Side-chain swaps in a nanobody against bacterial signal peptidase I

The starting design was a 122-residue nanobody, modelled against bacterial signal peptidase I with all three of its CDR loops on the target. The structures and binding effects described here are computed estimates that would need confirming by experiment.

Target sequence: MSQIQSPTLFDLVLWIFRRRHRFQIEGLSMLPTLKDGDEVLIDRSAYQRSQPQINDLVILRHPHQPNFYLIKRITAIESQGQTCFVEGDNREASTDSNHFGWISQGLLVGKVTSLFL

Starting nanobody: QVQLVESGGALVQPGGSLRLSCAASGFIFSMKTMRWYRQAPGKEREWVATIDLSTGVTAYEDSVKGRFTISRDDARNTVYLQMNSLKPEDTAVYYCAKPNPYGPDGFYYLSWGQGTQVTVSS

The predicted pose of the binder on its target:
Amino acid sequence: MSQIQSPTLFDLVLWIFRRRHRFQIEGLSMLPTLKDGDEVLIDRSAYQRSQPQINDLVILRHPHQPNFYLIKRITAIESQGQTCFVEGDNREASTDSNHFGWISQGLLVGKVTSLFL
Amino acid sequence: QVQLVESGGALVQPGGSLRLSCAASGFIFSMKTMRWYRQAPGKEREWVATIDLSTGVTAYEDSVKGRFTISRDDARNTVYLQMNSLKPEDTAVYYCAKPNPYGPDGFYYLSWGQGTQVTVSS
């Protein structure tokens, strides 16, 4: 996987100034969008400045196992609360909000900004 | 803490079948995935198959699709690789592997077993 071919110049500059962080994908839950072992850049401060949006691809902490990270897509946002419904793109291989319910926005680690396909 | 031990490697004729086993010492129900890799002489280690331990969903490298099946037996803490229609190019040392929890850099490393030799020769 080549970093040179995927991120925008802006993402690379932000990575140099530590405004983007690399994260390696484990698992099958985001197929075909992301493969096991793919690397992404994430913006850890995305949701300090703006609200989550439907279709955002996010890294989050598991709501019941805080040492586990998940990657999922936001598919619904509760209008009155700070909670999100998250799902994997590969429904069959995803343990997500269909299993553990709506998650607090505070569990979001960052928004994925660049994909290596 | 988790140790992985592969077994079942053998010398077989082309077209034959083998089942490899990966026994885990420790608690595998907390693990997310288990994987098989292989390394042919003079080549880099390559991914073969993955199983998601929570859902049972599997994925395979293109050259083994339809011939290899990864599965699990939770009661025995064991993951299997059933290899059918074996070809000489399947000759390799086969390793099972698991990702460790993410480090602070967002990367994980793989824990490996010692490997089991599969040789397919005419």

Numbering runs sequentially along each chain, not by an antibody scheme. The binder's CDR3 lay along the target strand from R22 to I25, CDR1 met the target's acidic E26 and D36, and CDR2 covered target loops around L28 and A93. Each variant was compared with the best design so far, called the reference.

The first swap was K32S, in CDR1. The binder's lysine lay against target E26 and hydrogen-bonded to its backbone. Predicted binding weakened relative to the reference. The variant could not be placed reliably on the target, but serine was probably too short to reach as lysine did, and it removed a positive charge beside an acidic residue.

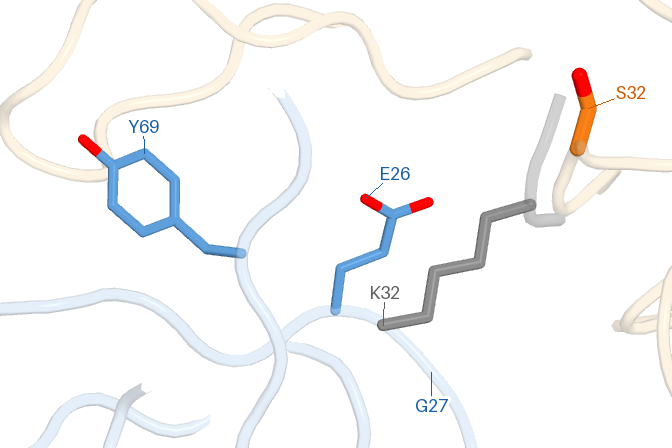
K32S laid onto the reference pose near target E26, G27 and Y69, with the old side chain gray, the new one orange and target residues blue. The close-ups each come from a single predicted structure, whose polar contacts are dashed; the text counts only contacts that most of the models share.

G106A/F107N altered two neighbours in CDR3. The glycine made a backbone-to-backbone hydrogen bond with target Q24, and the phenylalanine rested on target R22, Q24 and E39. In the calculation, the pair appeared to compromise binding. No dependable pose emerged, and either the added methyl or the lost ring could have been responsible.

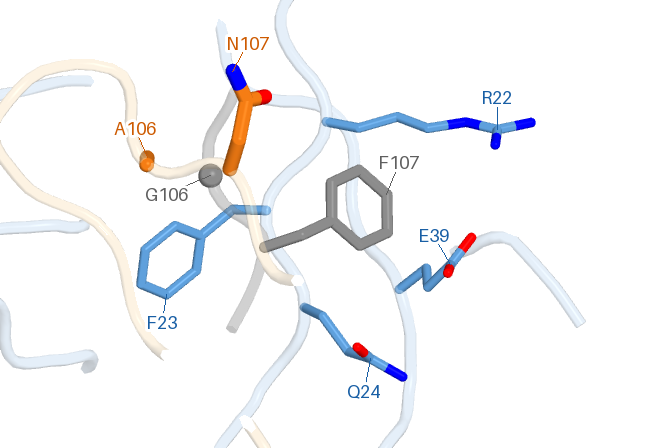
G106A/F107N with target R22, F23, Q24 and E39.

Y102W enlarged a CDR3 residue that touched target F23, Q24 and Y69 and hydrogen-bonded to the backbone of Q24 and E26. The sequence containing it was predicted to bind more loosely. Its contacts were uncertain, although tryptophan's greater width and lack of a hydroxyl suggested that being aromatic was not enough here.

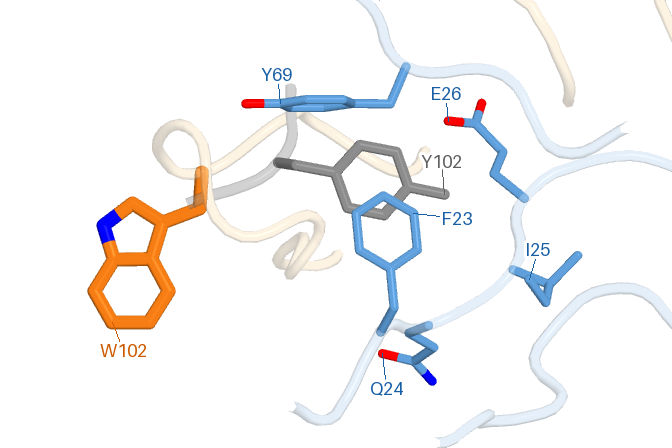
Y102W with target F23 through E26 and Y69.

G106N gave a side chain to the binder glycine whose backbone paired with target Q24. Computed binding fell below that of the reference, and the placement was unreliable. Glycine allows close approaches and unusual backbone angles, either of which this stretch of CDR3 may have needed.

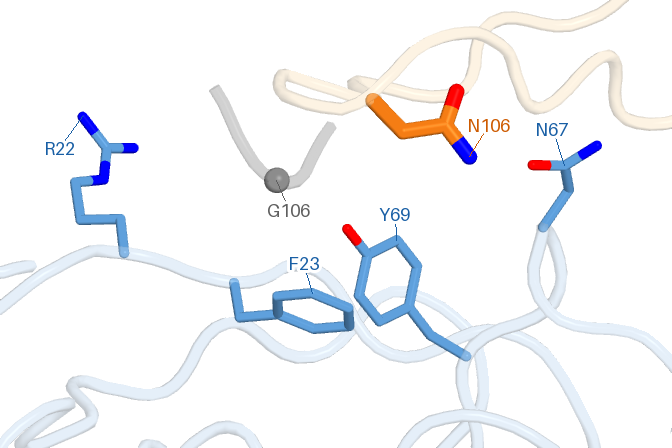
G106N laid onto the reference pose near target R22, F23, N67 and Y69.

Y102D put a short acid in place of the binder tyrosine that lay on target F23, Q24 and Y69. The swap appeared to impair modelled binding. No clear pose was found, but aspartate would offer little packing surface and might be repelled by target E26.

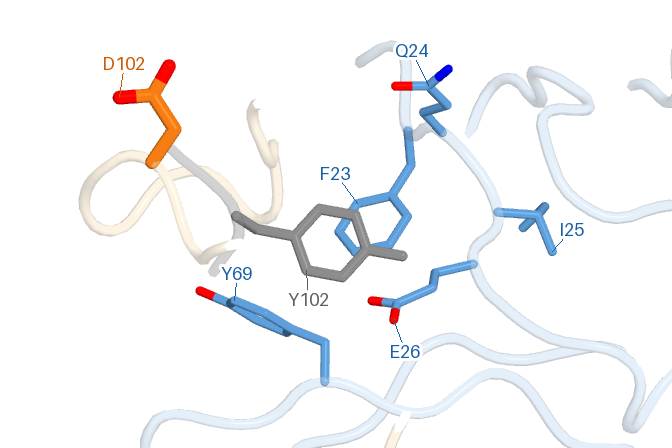
Y102D laid onto the reference pose near target F23 through E26 and Y69.

P99R replaced a CDR3 proline resting against target E26. This variant was expected to bind less tightly, and its position on the target remained unsettled. Although arginine can pair with glutamate, its bulk, or the loss of proline's restraint on the loop, may have outweighed any attraction.

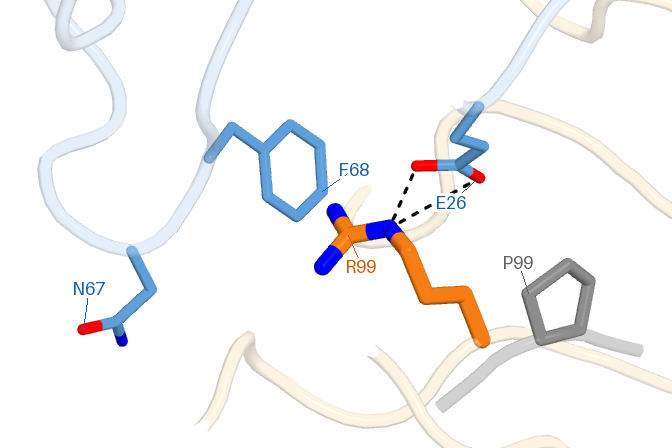
P99R with target E26, N67 and F68.

F107Y added a hydroxyl to the CDR3 ring lying on target R22, Q24 and E39. Predicted binding improved greatly, and the variant became the reference. The tyrosine still lay against R22 and E39, no longer touched Q24, and gained a hydrogen bond to R22. A polar tip on the ring probably suited this charged patch.

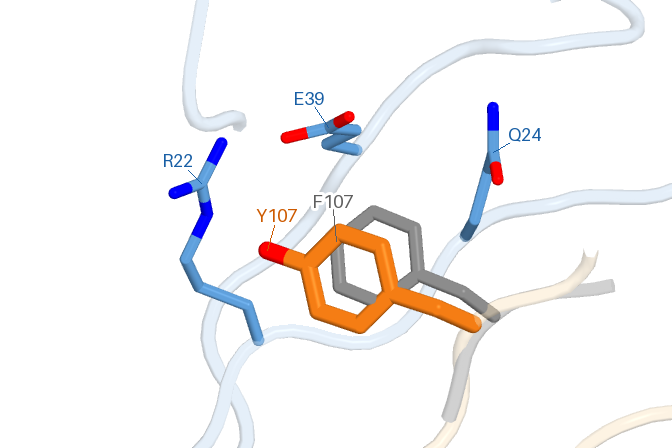
F107Y with target R22, Q24 and E39.

Y107R exchanged that tyrosine, with its bond to target R22 and its contact with E39, for a flexible, positively charged side chain. The calculation indicated a severe loss of binding and gave no trustworthy pose. Arginine might have paired with E39, but it gave up the ring and may have been repelled by R22.

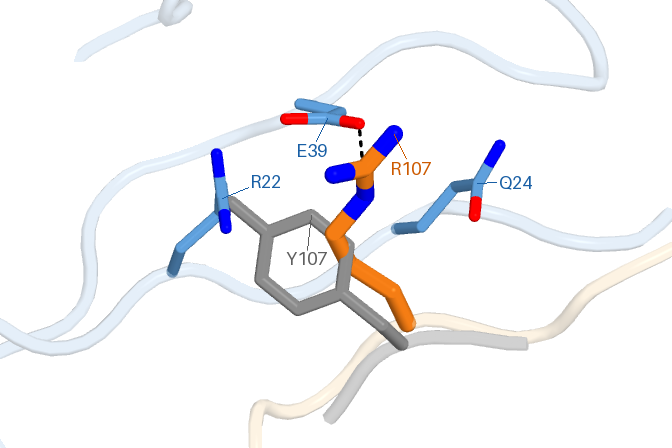
Y107R with target R22, Q24 and E39.

T33Y/Y102V changed two loops at once. In CDR1, T33 touched target E26 and hydrogen-bonded to it through both backbone and side chain, while the binder's Y102 lay along the target strand. This sequence was predicted to bind far more loosely, with no reliable placement. Crowding at position 33 and lost packing at 102 were both plausible and could not be separated.

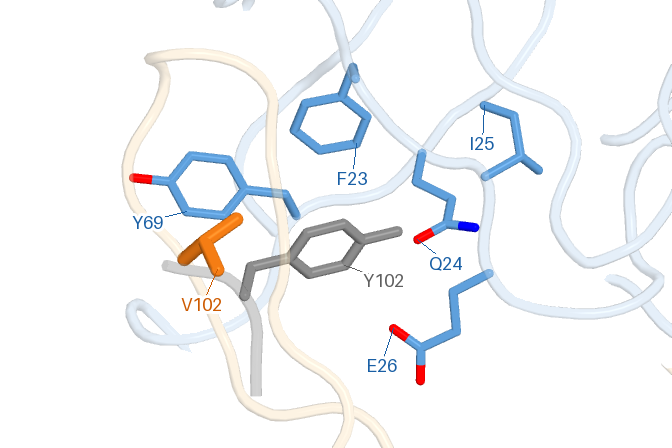
The Y102V swap of the pair, with target F23 through E26 and Y69.

A59I enlarged a CDR2 alanine that touched target L28. Computed binding weakened sharply relative to the reference. Isoleucine still met L28, but elsewhere the binder's K32 lost its bond to the target E26 backbone and picked up target F68, while the binder's Y108 lost both its bond and its packing with target I25. The extra bulk probably shifted the whole nanobody.

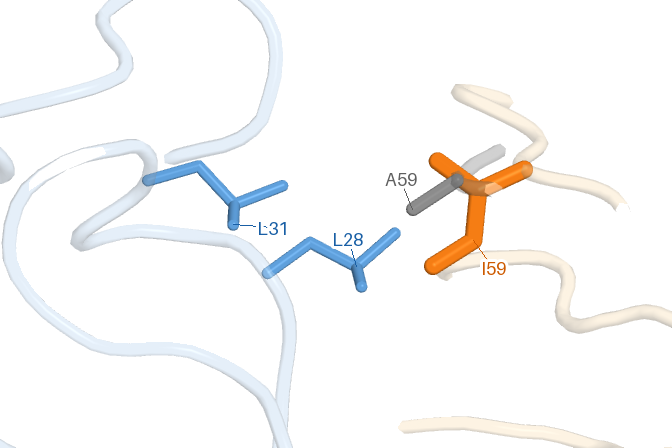
A59I with target L28 and L31.

V57Y/Y107F enlarged a CDR2 valine touching target L28, E92 and A93, and removed the hydroxyl from the CDR3 tyrosine bonded to target R22. The pair appeared to boost modelled binding and was carried forward as the reference. Y57 kept the valine's contacts and also reached target N90, while F107 lost the hydrogen bond and regained target Q24. With position 107 restored, this design differed from the start only by V57Y, so its advantage over the start belonged to that swap, probably because the ring covered more of the target's loops.

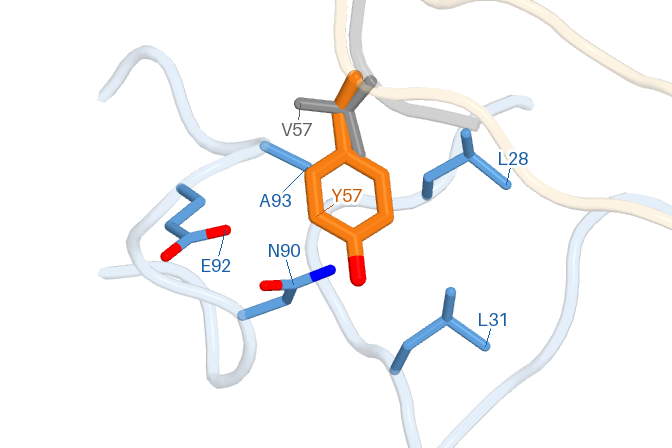
The V57Y swap of the pair, with target L28, L31, N90, E92 and A93.

Y108T shortened a CDR3 tyrosine that spanned target Q24, I25 and E26 and hydrogen-bonded to the I25 backbone. The resulting sequence was expected to bind much more loosely. It could not be positioned with confidence, but threonine, despite having a hydroxyl, presumably lacked the reach and surface of the ring.

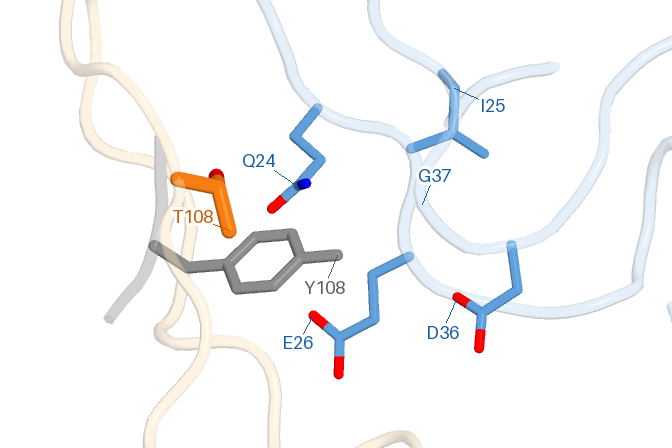
Y108T with target Q24, I25, E26, D36 and G37.

T58A trimmed a CDR2 residue that only grazed target L28. Predicted binding improved, and this variant became the reference. Alanine made equally little contact, so the interface did not explain the gain.

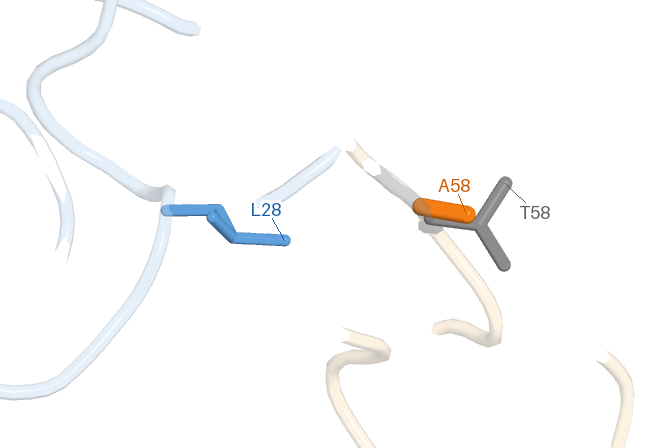
T58A with target L28.

T55G removed a CDR2 side chain resting on target A93. In the calculation, it appeared to compromise binding severely. Glycine kept no stable contact, and the binder's K32 lost its hold on target E26 and the Y69 backbone. Meanwhile the binder's M31 met target F68, and its D52 touched target L28 and bonded to that residue's backbone. A more flexible loop may have let the nanobody settle less favourably despite these new contacts.

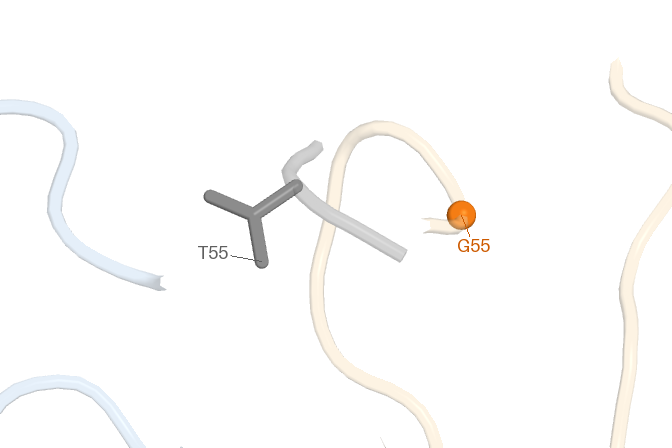
T55G, with the reference binder laid onto the variant's pose and no target residue near enough to draw.

A59G took away the binder methyl group that touched target L28. This sequence was predicted to bind less tightly, and glycine only brushed the leucine. Together with the isoleucine result, this suggested a space that suited a methyl group but little more.

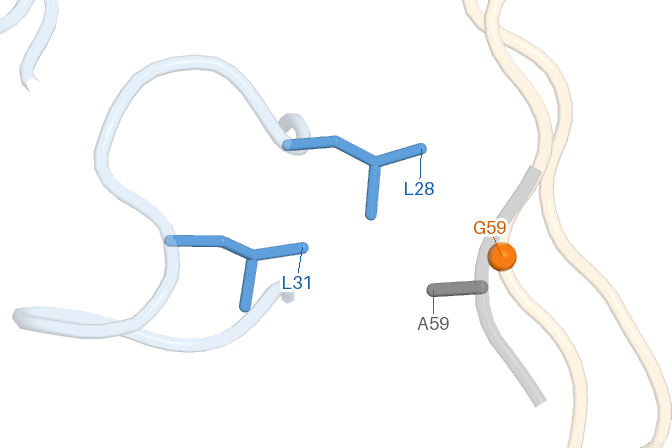
A59G with target L28 and L31.

T50D/Y102N replaced a CDR2 threonine that touched target L28 and hydrogen-bonded to D36, along with the CDR3 tyrosine on target F23, Q24 and Y69. Computed binding dropped far below that of the reference, and no dependable pose emerged. An acid beside target D36 could have been repelled, and asparagine lacked the ring, but neither swap could be singled out.

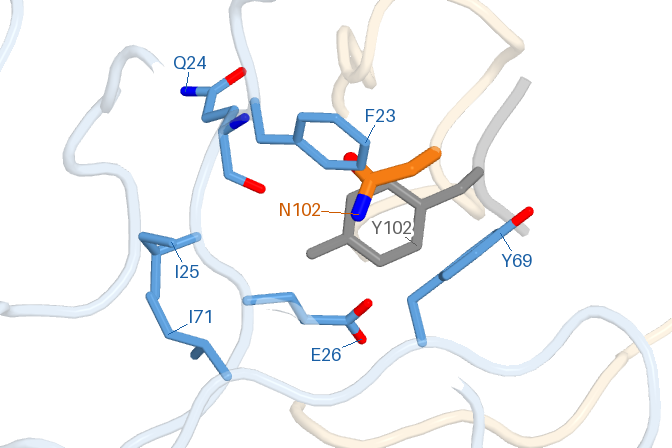
The Y102N swap of the pair, with target F23 through E26, Y69 and I71.

M31Y/Y57L changed a CDR1 methionine with no consistent target contact and the CDR2 tyrosine covering target L28, N90, E92 and A93. The pair appeared to harm modelled binding greatly. Y31 reached target F68, but L57 kept only E92 and A93, and the binder's T33 stopped packing against target E26. The smaller footprint at 57 was a plausible cause, though the new ring at 31 could also have disturbed the fit.

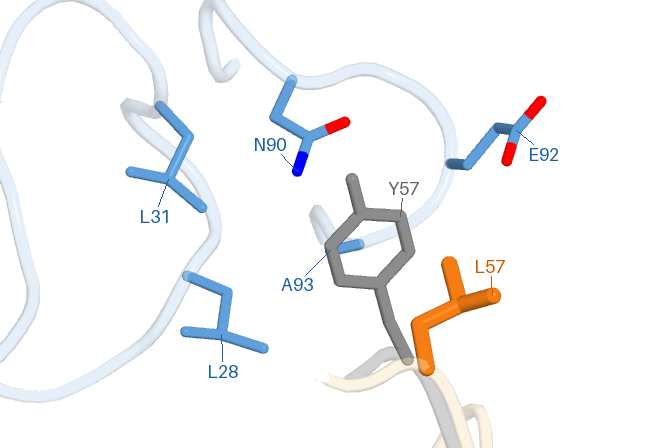
The Y57L swap of the pair, with target L28, L31, N90, E92 and A93.

Y102I put a branched hydrocarbon in place of the binder tyrosine that bonded to the backbone of target Q24 and E26. The sequence containing it was predicted to bind more loosely. Isoleucine made no lasting contact, and the binder also lost the packing of T33 on target E26 and the hydrogen bonds from T50 to target D36 and from Y108 to target I25. The tyrosine therefore seemed to help seat the rest of the interface.

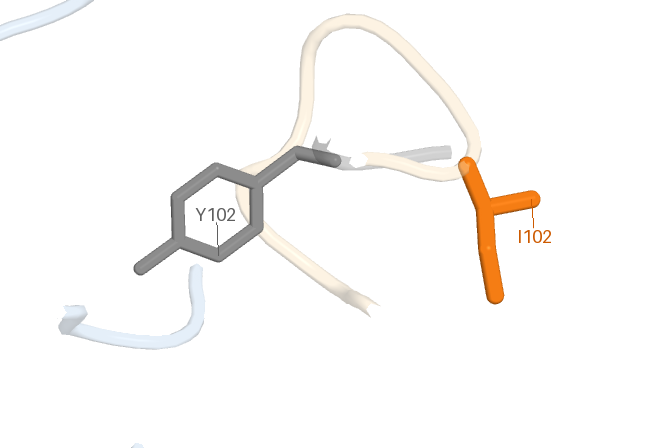
Y102I, with the reference binder laid onto the variant's pose and no target residue near enough to draw.

The best design overall carried V57Y/T58A. It was predicted to bind far better than the start, with moderate confidence in its modelled interface.

Final nanobody: QVQLVESGGALVQPGGSLRLSCAASGFIFSMKTMRWYRQAPGKEREWVATIDLSTGYAAYEDSVKGRFTISRDDARNTVYLQMNSLKPEDTAVYYCAKPNPYGPDGFYYLSWGQGTQVTVSS

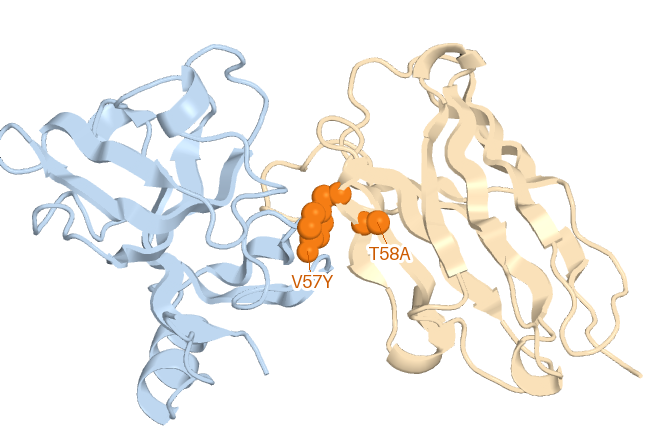
The whole final complex, with the target pale blue, the binder pale orange and the side chains changed by V57Y/T58A as orange spheres.

Along the target strand from R22 to I25, the predictions favoured a CDR3 that combined aromatic packing with hydrogen bonds to the target backbone: tyrosines at 102 and 108, glycine at 106, and proline nearby at 99. Binder position 107 did best with a ring. Tyrosine there far outperformed phenylalanine in the starting design, but was never tried together with Y57.

Around the target's acidic E26 and D36, the favoured design kept basic or hydroxyl-bearing side chains: K32, T33, T50 and R35, which formed a salt bridge with D36 and was never varied. Over the target loops at L28 and N90 to A93, the predictions preferred threonine at binder position 55, a broad tyrosine at 57, and small alanines at 58 and 59. They argued against shortening K32, placing glycine at 55 or 59, adding bulk at 59 or 106, introducing arginine at 99 or 107, and trading the tyrosines at 102 and 108 for side chains that offered only part of their chemistry.